The target is RPABC3, a subunit shared by eukaryotic RNA polymerases I, II and III. The binding site combines strand residues, including an aromatic and aliphatic stretch, with neighbouring loops that carry both hydrophobic and charged side chains.

Target sequence: MAGVLFEDIFNVKDMDPEGKKFDRVSRLHCESESFKMDLILDINSWLYPMELGDKFRLVLATTLREDGCPDSGEYNPMEHEGTRADSFEYVMYGKIYRIEGDEAHNEASRLSAYVSFGGLLMRLQGDANNLHGFEVDQHMYLLMKRLAF

The binder is a nanobody, and its starting sequence is: QVQLVESGGGLVQAGDSLRLACAASGITSSRSAIGWFRQAPGKEREYIARIISSSGKTYYADSVKGRYTISRDNAKNTAYLQMNSLKPEDTANYYCAAVVMDVGLKEVVPYEYWGQGTQVTVSS

Predicted complex (target, then binder):
């Protein structure tokens, strides 16, 4: 998909396992359905409540433009209509600040990517092939939509 | 410019009901939540209730569950807090709050907005 770095469906396996540090933020621990990825994600749960066992679609993209072209750097009403975000309930913009390997498990191709969304943190971990195109200092949008059965 | 203006506070007797209103302007995103906190003198601010704009779902703190109801009139851009069976312990300054997520800018993060508060005093 043009402009998409990663997407999958995740299942919330645990929430705030070390207790809450901030009243309106929850730390989700999730597992992906398709690519065997592990996700730790901070969200504003006051705005976007989640519960154990919830499933959600996650899209990480370099641009909100559906054609995958770079954003113009400023708001354009003609460009804004029909953006990738229109189909999603929760959106954050952030930057990859660390990528590291997981050598402890004898899985030489396993990586962890760490992203900050204005202080809300994400760690996405799994097979390096699924993190193709992730680079330190790269910006991205995180897009979430809770799935109904 | 997001603005939140509370009204409806006052002095009431224990057991009475009171309805607070929060007039919200400048919220253009359905990715938002609006709700209420309260703060009694010498105490920390306490979450009370919220309503999610997109779904209309409501959430309540345990301390007020069953006595308070939050609702929203989308045509008036106003959230209401209906408070029943008021107790002296409910005496506090009540604050409207909103979290708004605006898309289309590169700094898409949740932003918190607060009203100035309205005083509710419940006498025995």
């Amino acid at each position: 998909m043009a402009g998409v770095l990663f997407e999958d469906i995740f299942n919330v396996k645990d929430m705030d396992p070390e207790g809450k540090k901030f009243d309106r933020v929850s730390r989700l621990h999730c597992e992906s359905e398709s690519f065997k990825m592990d996700l730790i994600l901070d969200i504003n749960s006051w705005l976007y409540p989640m519960e154990l066992g919830d499933k959600f679609r996650l899209v990480l993209a370099t641009t909100l433009r559906e054609d995958g072209c770079p954003d113009s750097g400023e708001y354009n009403p003609m460009e804004h209509e029909g953006t990738r975000a229109d189909s999603f309930e929760y959106v954050m913009y952030g930057k990859i600040y660390r990528i590291e390997g997981d050598e402890a498990h004898n899985e030489a191709s396993r990586l962890s990517a760490y992203v900050s969304f204005g202080g809300l943190l994400m760690r996405l971990q799994g097979d390096a092939n699924n993190l193709h195109g992730f680079e330190v200092d790269q910006h991205m949008y995180l897009l979430m939509k809770r799935l109904a059965f | 410019q997001v603005q939140l203006v509370e009204s409806g506070g006052g002095l009431v007797q224990a057991g009475d009901s009171l309805r607070l209103a929060c007039a919200a302007s400048g919220i253009t995103s359905s990715r938002s939540a609006i709700g209420w906190f309260r703060q009694a003198p010498g105490k920390e601010r306490e979450y009370i209730a919220r309503i999610i704009s997109s779904s209309g779902k409501t959430y309540y703190a345990d301390s007020v569950k069953g006595r308070y109801t939050i609702s929203r009139d989308n045509a008036k851009n106003t959230a209401y807090l209906q408070m029943n069976s008021l107790k002296p312990e409910d005496t506090a300054n009540y604050y409207c709050a909103a979290v708004v997520m605006d898309v289309g800018l590169k700094e898409v993060v949740p932003y918190e907005y607060w009203g100035q508060g309205t005083q509710v005093t419940v006498s025995s």

Numbering runs sequentially along each chain, without an antibody scheme. Every structure and binding effect described here is computed, not measured. Each mutant is built on, and compared with, the best design so far, called the template.

At the start, the binder's Phe37, Tyr47, Arg50 and Val99 gather around target Trp46, and Ile52 and Tyr59 rest on target Pro49. CDR3 lies along target Tyr90 to Tyr93, while the binder's Glu112 forms a salt bridge with target Arg24.

Ala33, in CDR1, rests against target Trp46 and Leu47. Is p.Ala33Val affinity-enhancing, affinity-reducing or neutral?

Prediction: Strongly affinity-enhancing, and this mutant becomes the template. Val33 contacts only target Leu47, but the surrounding interface shifts. Binder Arg31 reaches target Tyr90, Ser54 meets target Glu89, and Lys57 forms a salt bridge with target Glu51. CDR3 gives up some contacts, including a backbone hydrogen bond to target Tyr93. The branched side chain probably fills the space beside the leucine better and reseats the binder.

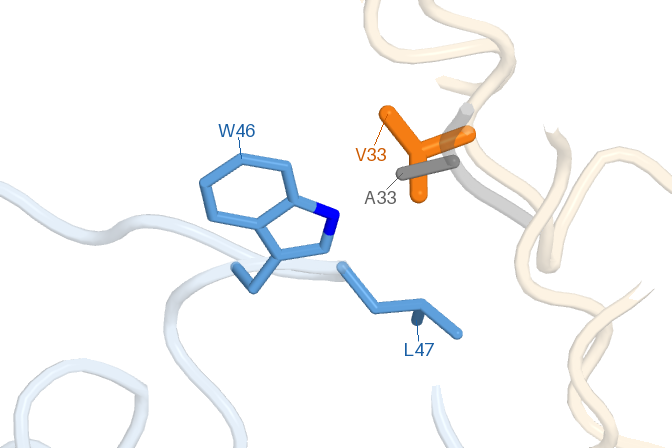
The p.Ala33Val substitution beside target Trp46 and Leu47, with the old side chain gray, the new one orange and target residues blue. Each close-up shows one of several predicted models, with close polar atoms joined by dashes; the description keeps to bonds found in a majority of the models.

In CDR3, Leu105 only grazes target Glu74, and Pro110 only grazes target Asn44. Would p.Leu105Val + p.Pro110Ile be expected to bind more tightly or more loosely than the template?

Prediction: Much more loosely. No reliable pose emerges. Such faint contacts do not explain the loss; a change in loop shape might, though either substitution could be responsible.

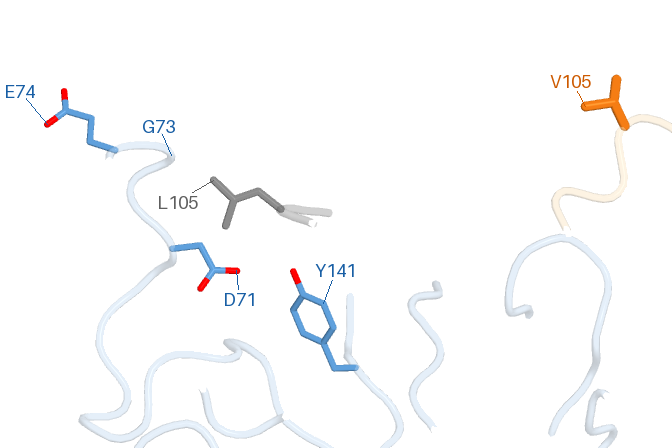
The p.Leu105Val substitution, overlaid on the template's pose, near target Asp71, Gly73, Glu74 and Tyr141.

Arg50, in CDR2, lies against target Trp46 and hydrogen-bonds to its backbone. Val103, in CDR3, contacts target Ala85 and Val91. If p.Arg50Asn + p.Val103Glu were built, would it beat the template?

Prediction: Probably not; it would fall far short. The binder cannot be placed with confidence. Asparagine may be too short to replace arginine, and glutamate would bring a charge into a nonpolar patch. Either could do the damage.

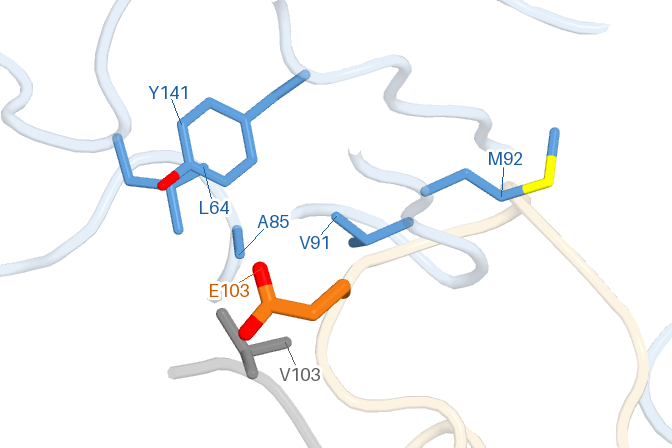
The p.Val103Glu substitution, overlaid on the template's pose, among target Leu64, Ala85, Val91, Met92 and Tyr141.

Val33 sits against target Leu47, and Leu105 brushes target Glu74. How does p.Val33Ala + p.Leu105Pro compare with the template?

Prediction: It probably underperforms by a wide margin. Ala33 touches target Trp46 and Leu47 again, and Pro105 meets target Asp71. Some CDR3 contacts return, but the ones that Arg31, Ser54 and Lys57 gained with valine disappear. This reversal suggests that position 33 governs how the binder sits, although proline may share the blame.

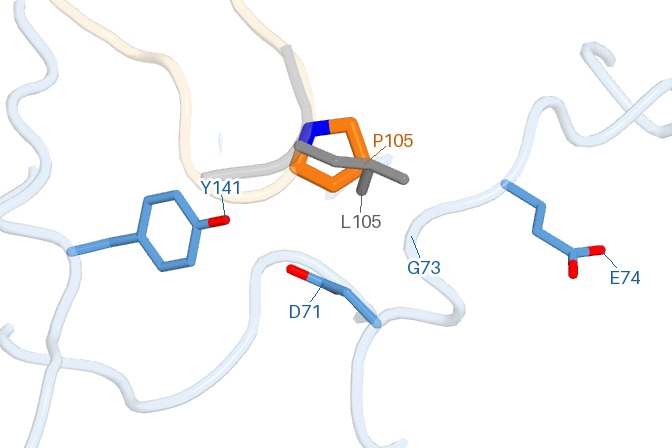
The p.Leu105Pro substitution near target Asp71, Gly73, Glu74 and Tyr141.

Ser54, in CDR2, contacts target Glu89, while Leu105 has just its light touch on target Glu74. Is p.Ser54His + p.Leu105Phe worth making?

Prediction: Probably not; binding is predicted to fall sharply. His54 contacts target Tyr48 as well as Glu89, but Phe105 merely skims target Tyr75 and Tyr93. Binder Val108 loses target Val91 and Tyr141. One or both rings may nudge CDR3 out of position, costing more than the added contact earns.

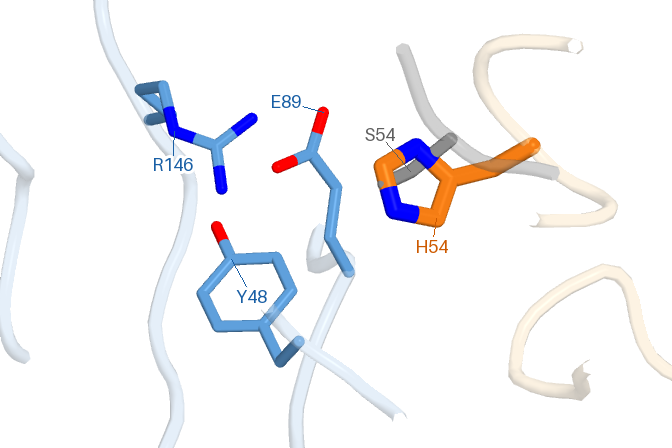
The p.Ser54His substitution beside target Tyr48, Glu89 and Arg146.

Ser32, in CDR1, scarcely reaches target Leu47, whereas Arg50 holds target Trp46 by both packing and a hydrogen bond. Should p.Ser32Ile + p.Arg50Ile be classed as enhancing, reducing or neutral for predicted affinity?

Prediction: Strongly affinity-reducing, with no dependable pose. Isoleucine's side chain cannot donate the hydrogen bond that arginine does, and it may also crowd position 32. Both mutants lacking Arg50 fare badly, but each carries a second substitution.

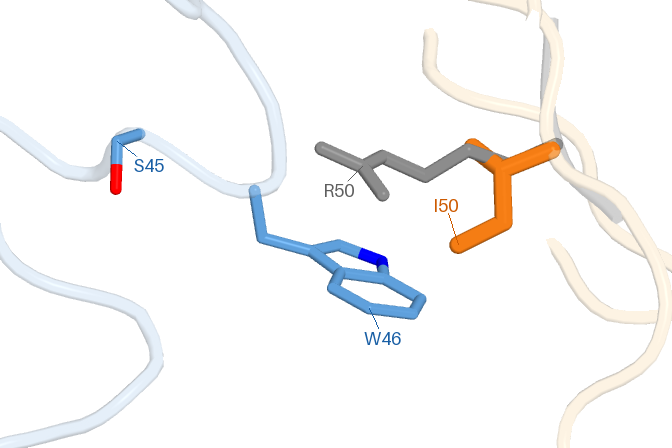
The p.Arg50Ile substitution, overlaid on the template's pose, beside target Ser45 and Trp46.

Arg31, in CDR1, hydrogen-bonds to the backbone of target Ala85 and Phe88 and lies along target Glu89, Tyr90 and Val91. Lys57, in CDR2, pairs with target Glu51. Is p.Arg31Lys + p.Lys57Ser likely to bind more tightly or more loosely?

Prediction: Far more loosely, unfortunately, and the complex is left uncertain. Lysine keeps the charge at position 31 but lacks the forked guanidinium group suited to bridging backbone carbonyls. Serine cannot form the salt bridge at position 57. Both losses plausibly contribute.

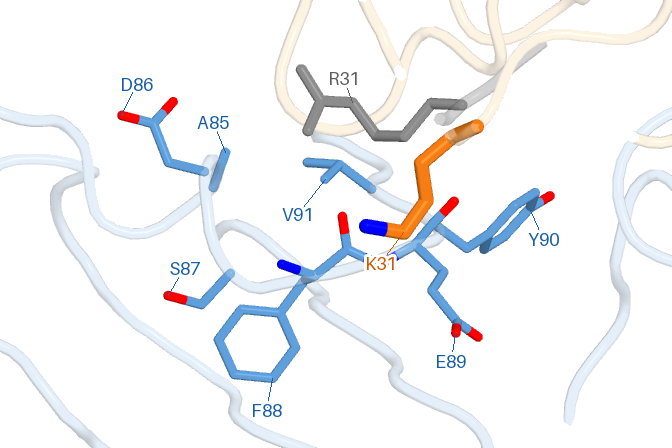
The p.Arg31Lys substitution, overlaid on the template's pose, along target Ala85 to Val91.

Lys106, in CDR3, rests on target Tyr93 and makes a backbone hydrogen bond with target Tyr141. Would p.Lys106Arg outdo the template?

Prediction: Probably not; it would fall short. Arg106 makes only glancing contact with target Asp71, Tyr93 and Tyr141. Elsewhere, binder Arg31 loses target Tyr90, Val108 loses target Tyr93, and the Glu112 salt bridge to target Arg24 breaks. In this template, the bulkier head group seems to unsettle the loop despite keeping the charge.

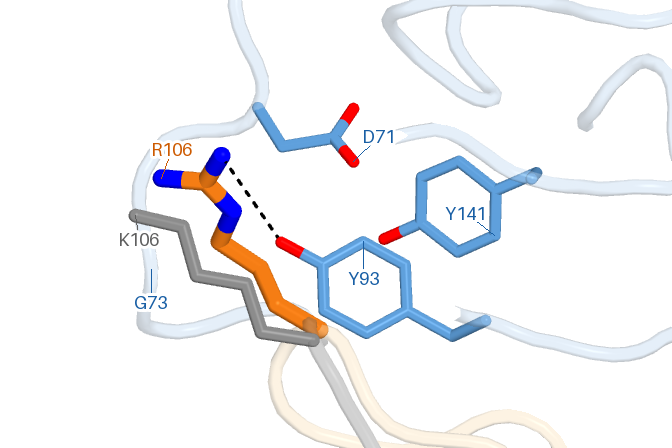
The p.Lys106Arg substitution near target Asp71, Gly73, Tyr93 and Tyr141.

The template's Lys106 still engages target Tyr93 and Tyr141. How does p.Lys106Phe measure up?

Prediction: It probably does much worse than the template, and no credible pose is found. A rigid, uncharged ring may suit this spot poorly, since acidic target residues Asp71 and Glu74 lie close to the tyrosines.

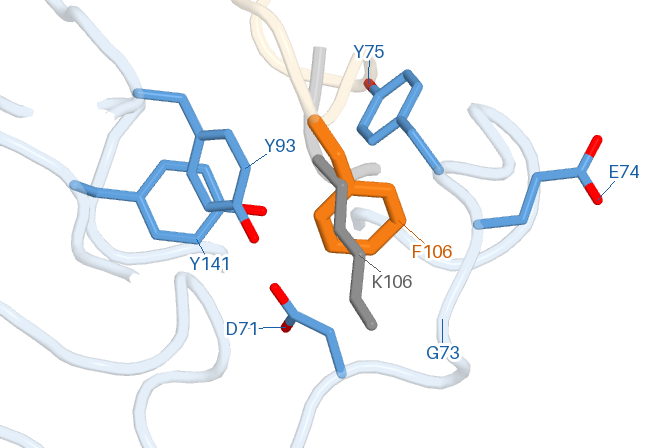
The p.Lys106Phe substitution near target Asp71, Gly73, Glu74, Tyr75, Tyr93 and Tyr141.

Leu105 has only a marginal contact with target Glu74. Is p.Leu105Val worthwhile on its own?

Prediction: Probably not; a drop in binding is expected. Val105 makes no consistent contact with the target. So small a lost contact hardly explains the result, and valine's branching next to the backbone may alter the loop. This substitution could account for part of the earlier loss with p.Leu105Val + p.Pro110Ile.

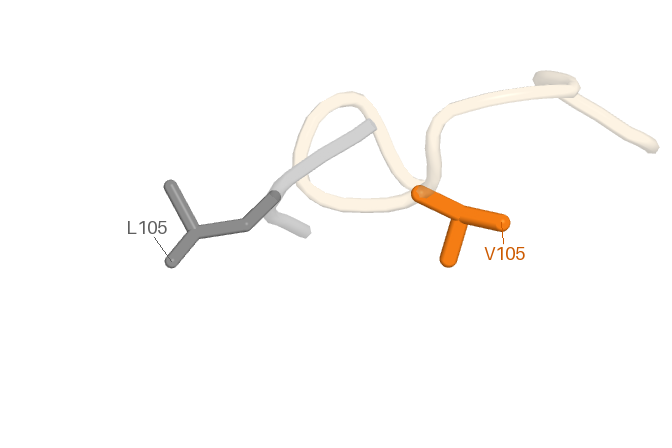
The p.Leu105Val substitution, with the template overlaid on the mutant's pose and no target residue near enough to draw.

Val33 contacts target Leu47, and Val103 contacts target Ala85 and Val91. Does p.Val33Ala + p.Val103Pro enhance predicted affinity, reduce it or leave it unchanged?

Prediction: It reduces it greatly, leaving no trustworthy pose. Alanine undoes the earlier gain, but the starting design has Ala33 and does dock. Proline therefore probably adds harm, perhaps by constraining the CDR3 backbone.

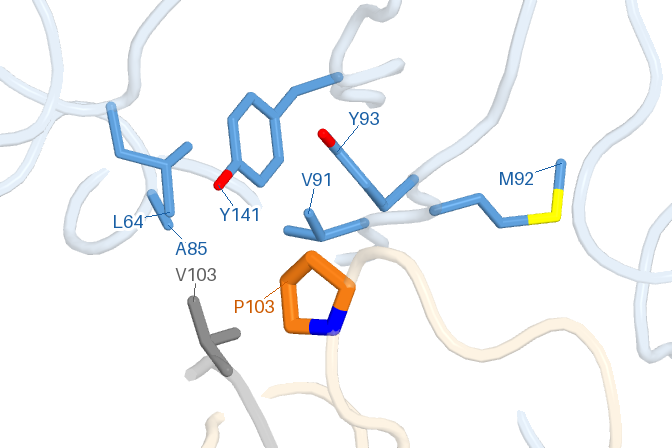
The p.Val103Pro substitution, overlaid on the template's pose, near target Leu64, Ala85, Val91 to Tyr93 and Tyr141.

Met101, in CDR3, lies against target Leu47 and Tyr90, and Lys106 engages target Tyr93 and Tyr141. Should p.Met101Leu + p.Lys106Arg bind more tightly or more loosely in the model?

Prediction: More tightly, and this mutant is the new template. Leu101 keeps both contacts and adds target Val91, while Arg106 preserves the packing and hydrogen bond that lysine had. Binder Arg31 lets go of target Tyr90 and Val91, and Val108 of target Tyr141. Because p.Lys106Arg alone is unfavorable, leucine appears to make the difference, perhaps by fitting the hydrophobic patch snugly and steadying the loop. Whether arginine helps in its company is unresolved.

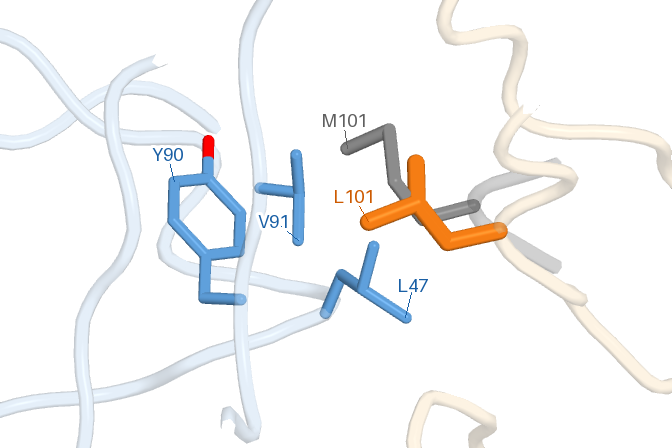
The p.Met101Leu substitution against target Leu47, Tyr90 and Val91.

Ser32 lies at the very edge of contact with target Leu47. If p.Ser32Tyr were built, would it beat the template?

Prediction: Probably not; it would fall well behind, with no convincing pose. There is likely too little room for a large side chain here, which also fits the result for the mutant containing Ile32.

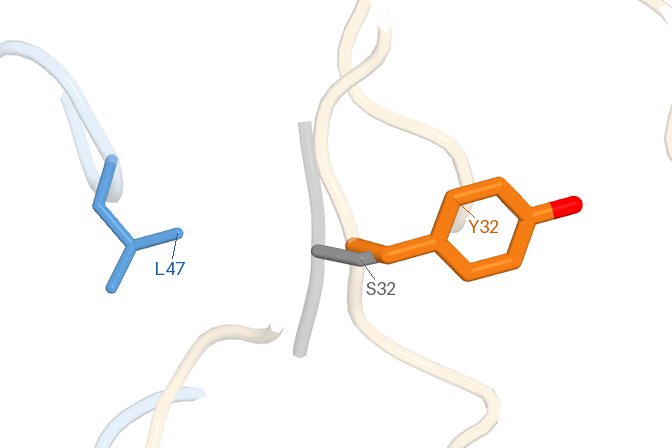
The p.Ser32Tyr substitution, overlaid on the template's pose, beside target Leu47.

In the current template, Leu105 rests on target Asp71, and Pro110 has no lasting target contact. How does p.Leu105Val + p.Pro110Ile fare in this setting?

Prediction: It probably falls far below the template, again without a reliable pose. The shorter valine may lose the contact with target Asp71 or distort the loop. Isoleucine's share cannot be separated out.

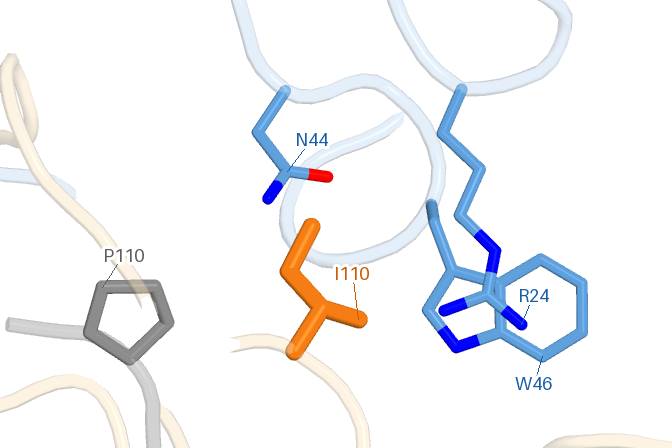
The p.Pro110Ile substitution, overlaid on the template's pose, near target Arg24, Asn44 and Trp46.

Neither Pro110 nor its CDR3 neighbour Tyr111 touches the target consistently. Is p.Pro110Ile + p.Tyr111Asp worth trying?

Prediction: Probably, yes. A gain in binding is predicted, and this mutant becomes the template. Ile110 reaches target Asn44, Asp111 stays out of steady contact, and binder Arg31 regains target Val91. Isoleucine's reach may explain the gain, but aspartate could act through loop shape, so neither can take sole credit. Ile110 is evidently acceptable here, which casts more suspicion on Val105 in the earlier pairs.

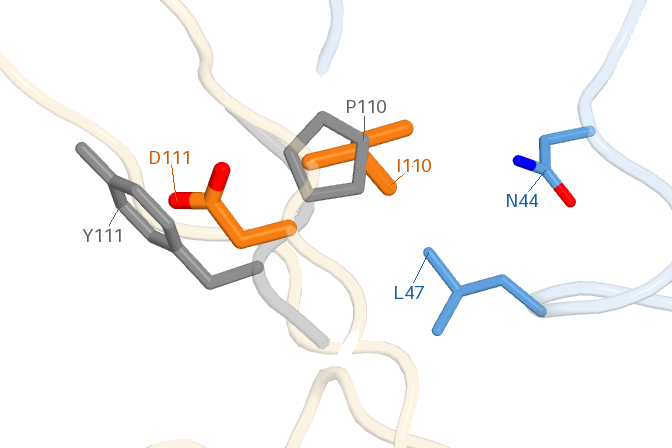
The p.Pro110Ile + p.Tyr111Asp substitutions near target Asn44 and Leu47.

Arg31 hydrogen-bonds to the backbone of target Ala85 and Phe88 and contacts target Glu89 and Val91. Ser54 also touches target Glu89. Is p.Arg31Ile + p.Ser54His affinity-enhancing, affinity-reducing or neutral?

Prediction: Strongly affinity-reducing, and the binder's position becomes uncertain. Isoleucine cannot supply arginine's side-chain hydrogen bonds, and histidine may crowd its neighbours. Each position has now been changed in two unfavorable mutants, though never alone.

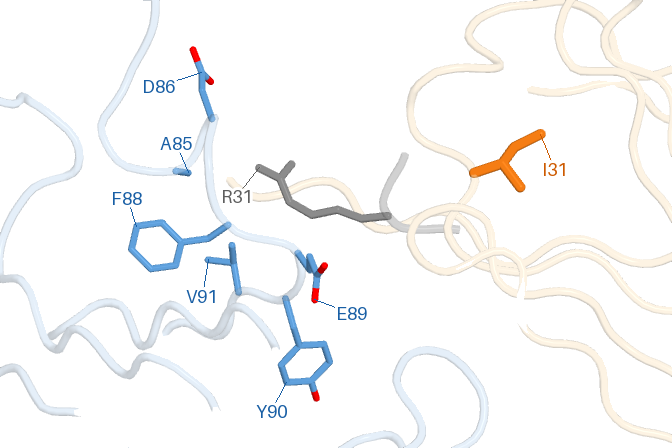
The p.Arg31Ile substitution, overlaid on the template's pose, near target Ala85, Asp86 and Phe88 to Val91.

The best design overall carries p.Ala33Val + p.Met101Leu + p.Lys106Arg + p.Pro110Ile + p.Tyr111Asp. It is predicted to bind far better than the starting nanobody, with a confidently modelled interface.

Final sequence: QVQLVESGGGLVQAGDSLRLACAASGITSSRSVIGWFRQAPGKEREYIARIISSSGKTYYADSVKGRYTISRDNAKNTAYLQMNSLKPEDTANYYCAAVVLDVGLREVVIDEYWGQGTQVTVSS

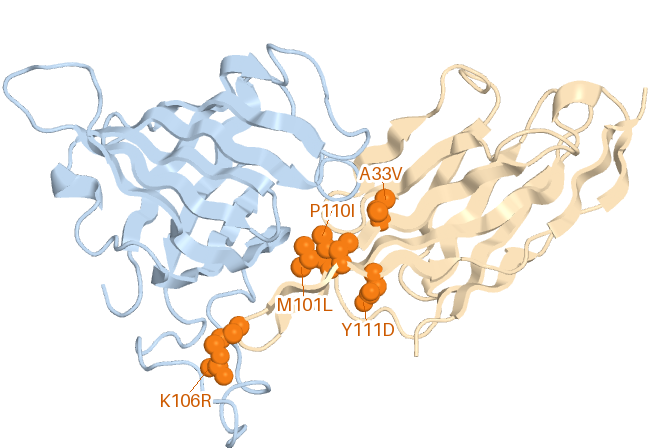
The whole final complex, with the target pale blue, the binder pale orange and the side chains that differ from the start as orange spheres.

For this target, the predictions favor a close hydrophobic fit around its Trp46, Leu47, Pro49, Tyr90 and Val91. The binder supplies medium-sized aliphatic side chains at Val33, Val99, Leu101, Val103 and Val108, with Val33 giving the clearest single gain. Its Phe37 and Tyr47 cover target Trp46, and its Ile52 and Tyr59 cover target Pro49, though these are never varied.

Around that core, the predictions favor keeping the binder's arginines, which donate hydrogen bonds to the target backbone: Arg31 to Ala85 and Phe88, and Arg50 to Ser45 and Trp46. Binder Lys57 and Glu112 match the charges of target Glu51 and Arg24. Position 106 suits a long, basic side chain beside target Tyr93 and Tyr141, with arginine favored only in the company of Leu101. Leucine is preferred at 105, where it ends up against target Asp71 to Gly73, and Ile110 with Asp111 works as a pair near target Asn44.

The predictions argue against a bulky residue at binder position 32, phenylalanine at 106 and valine at 105. On the weaker evidence of paired substitutions, they also discourage replacing Arg31, Arg50 or Lys57, enlarging Ser54, and putting glutamate or proline at 103.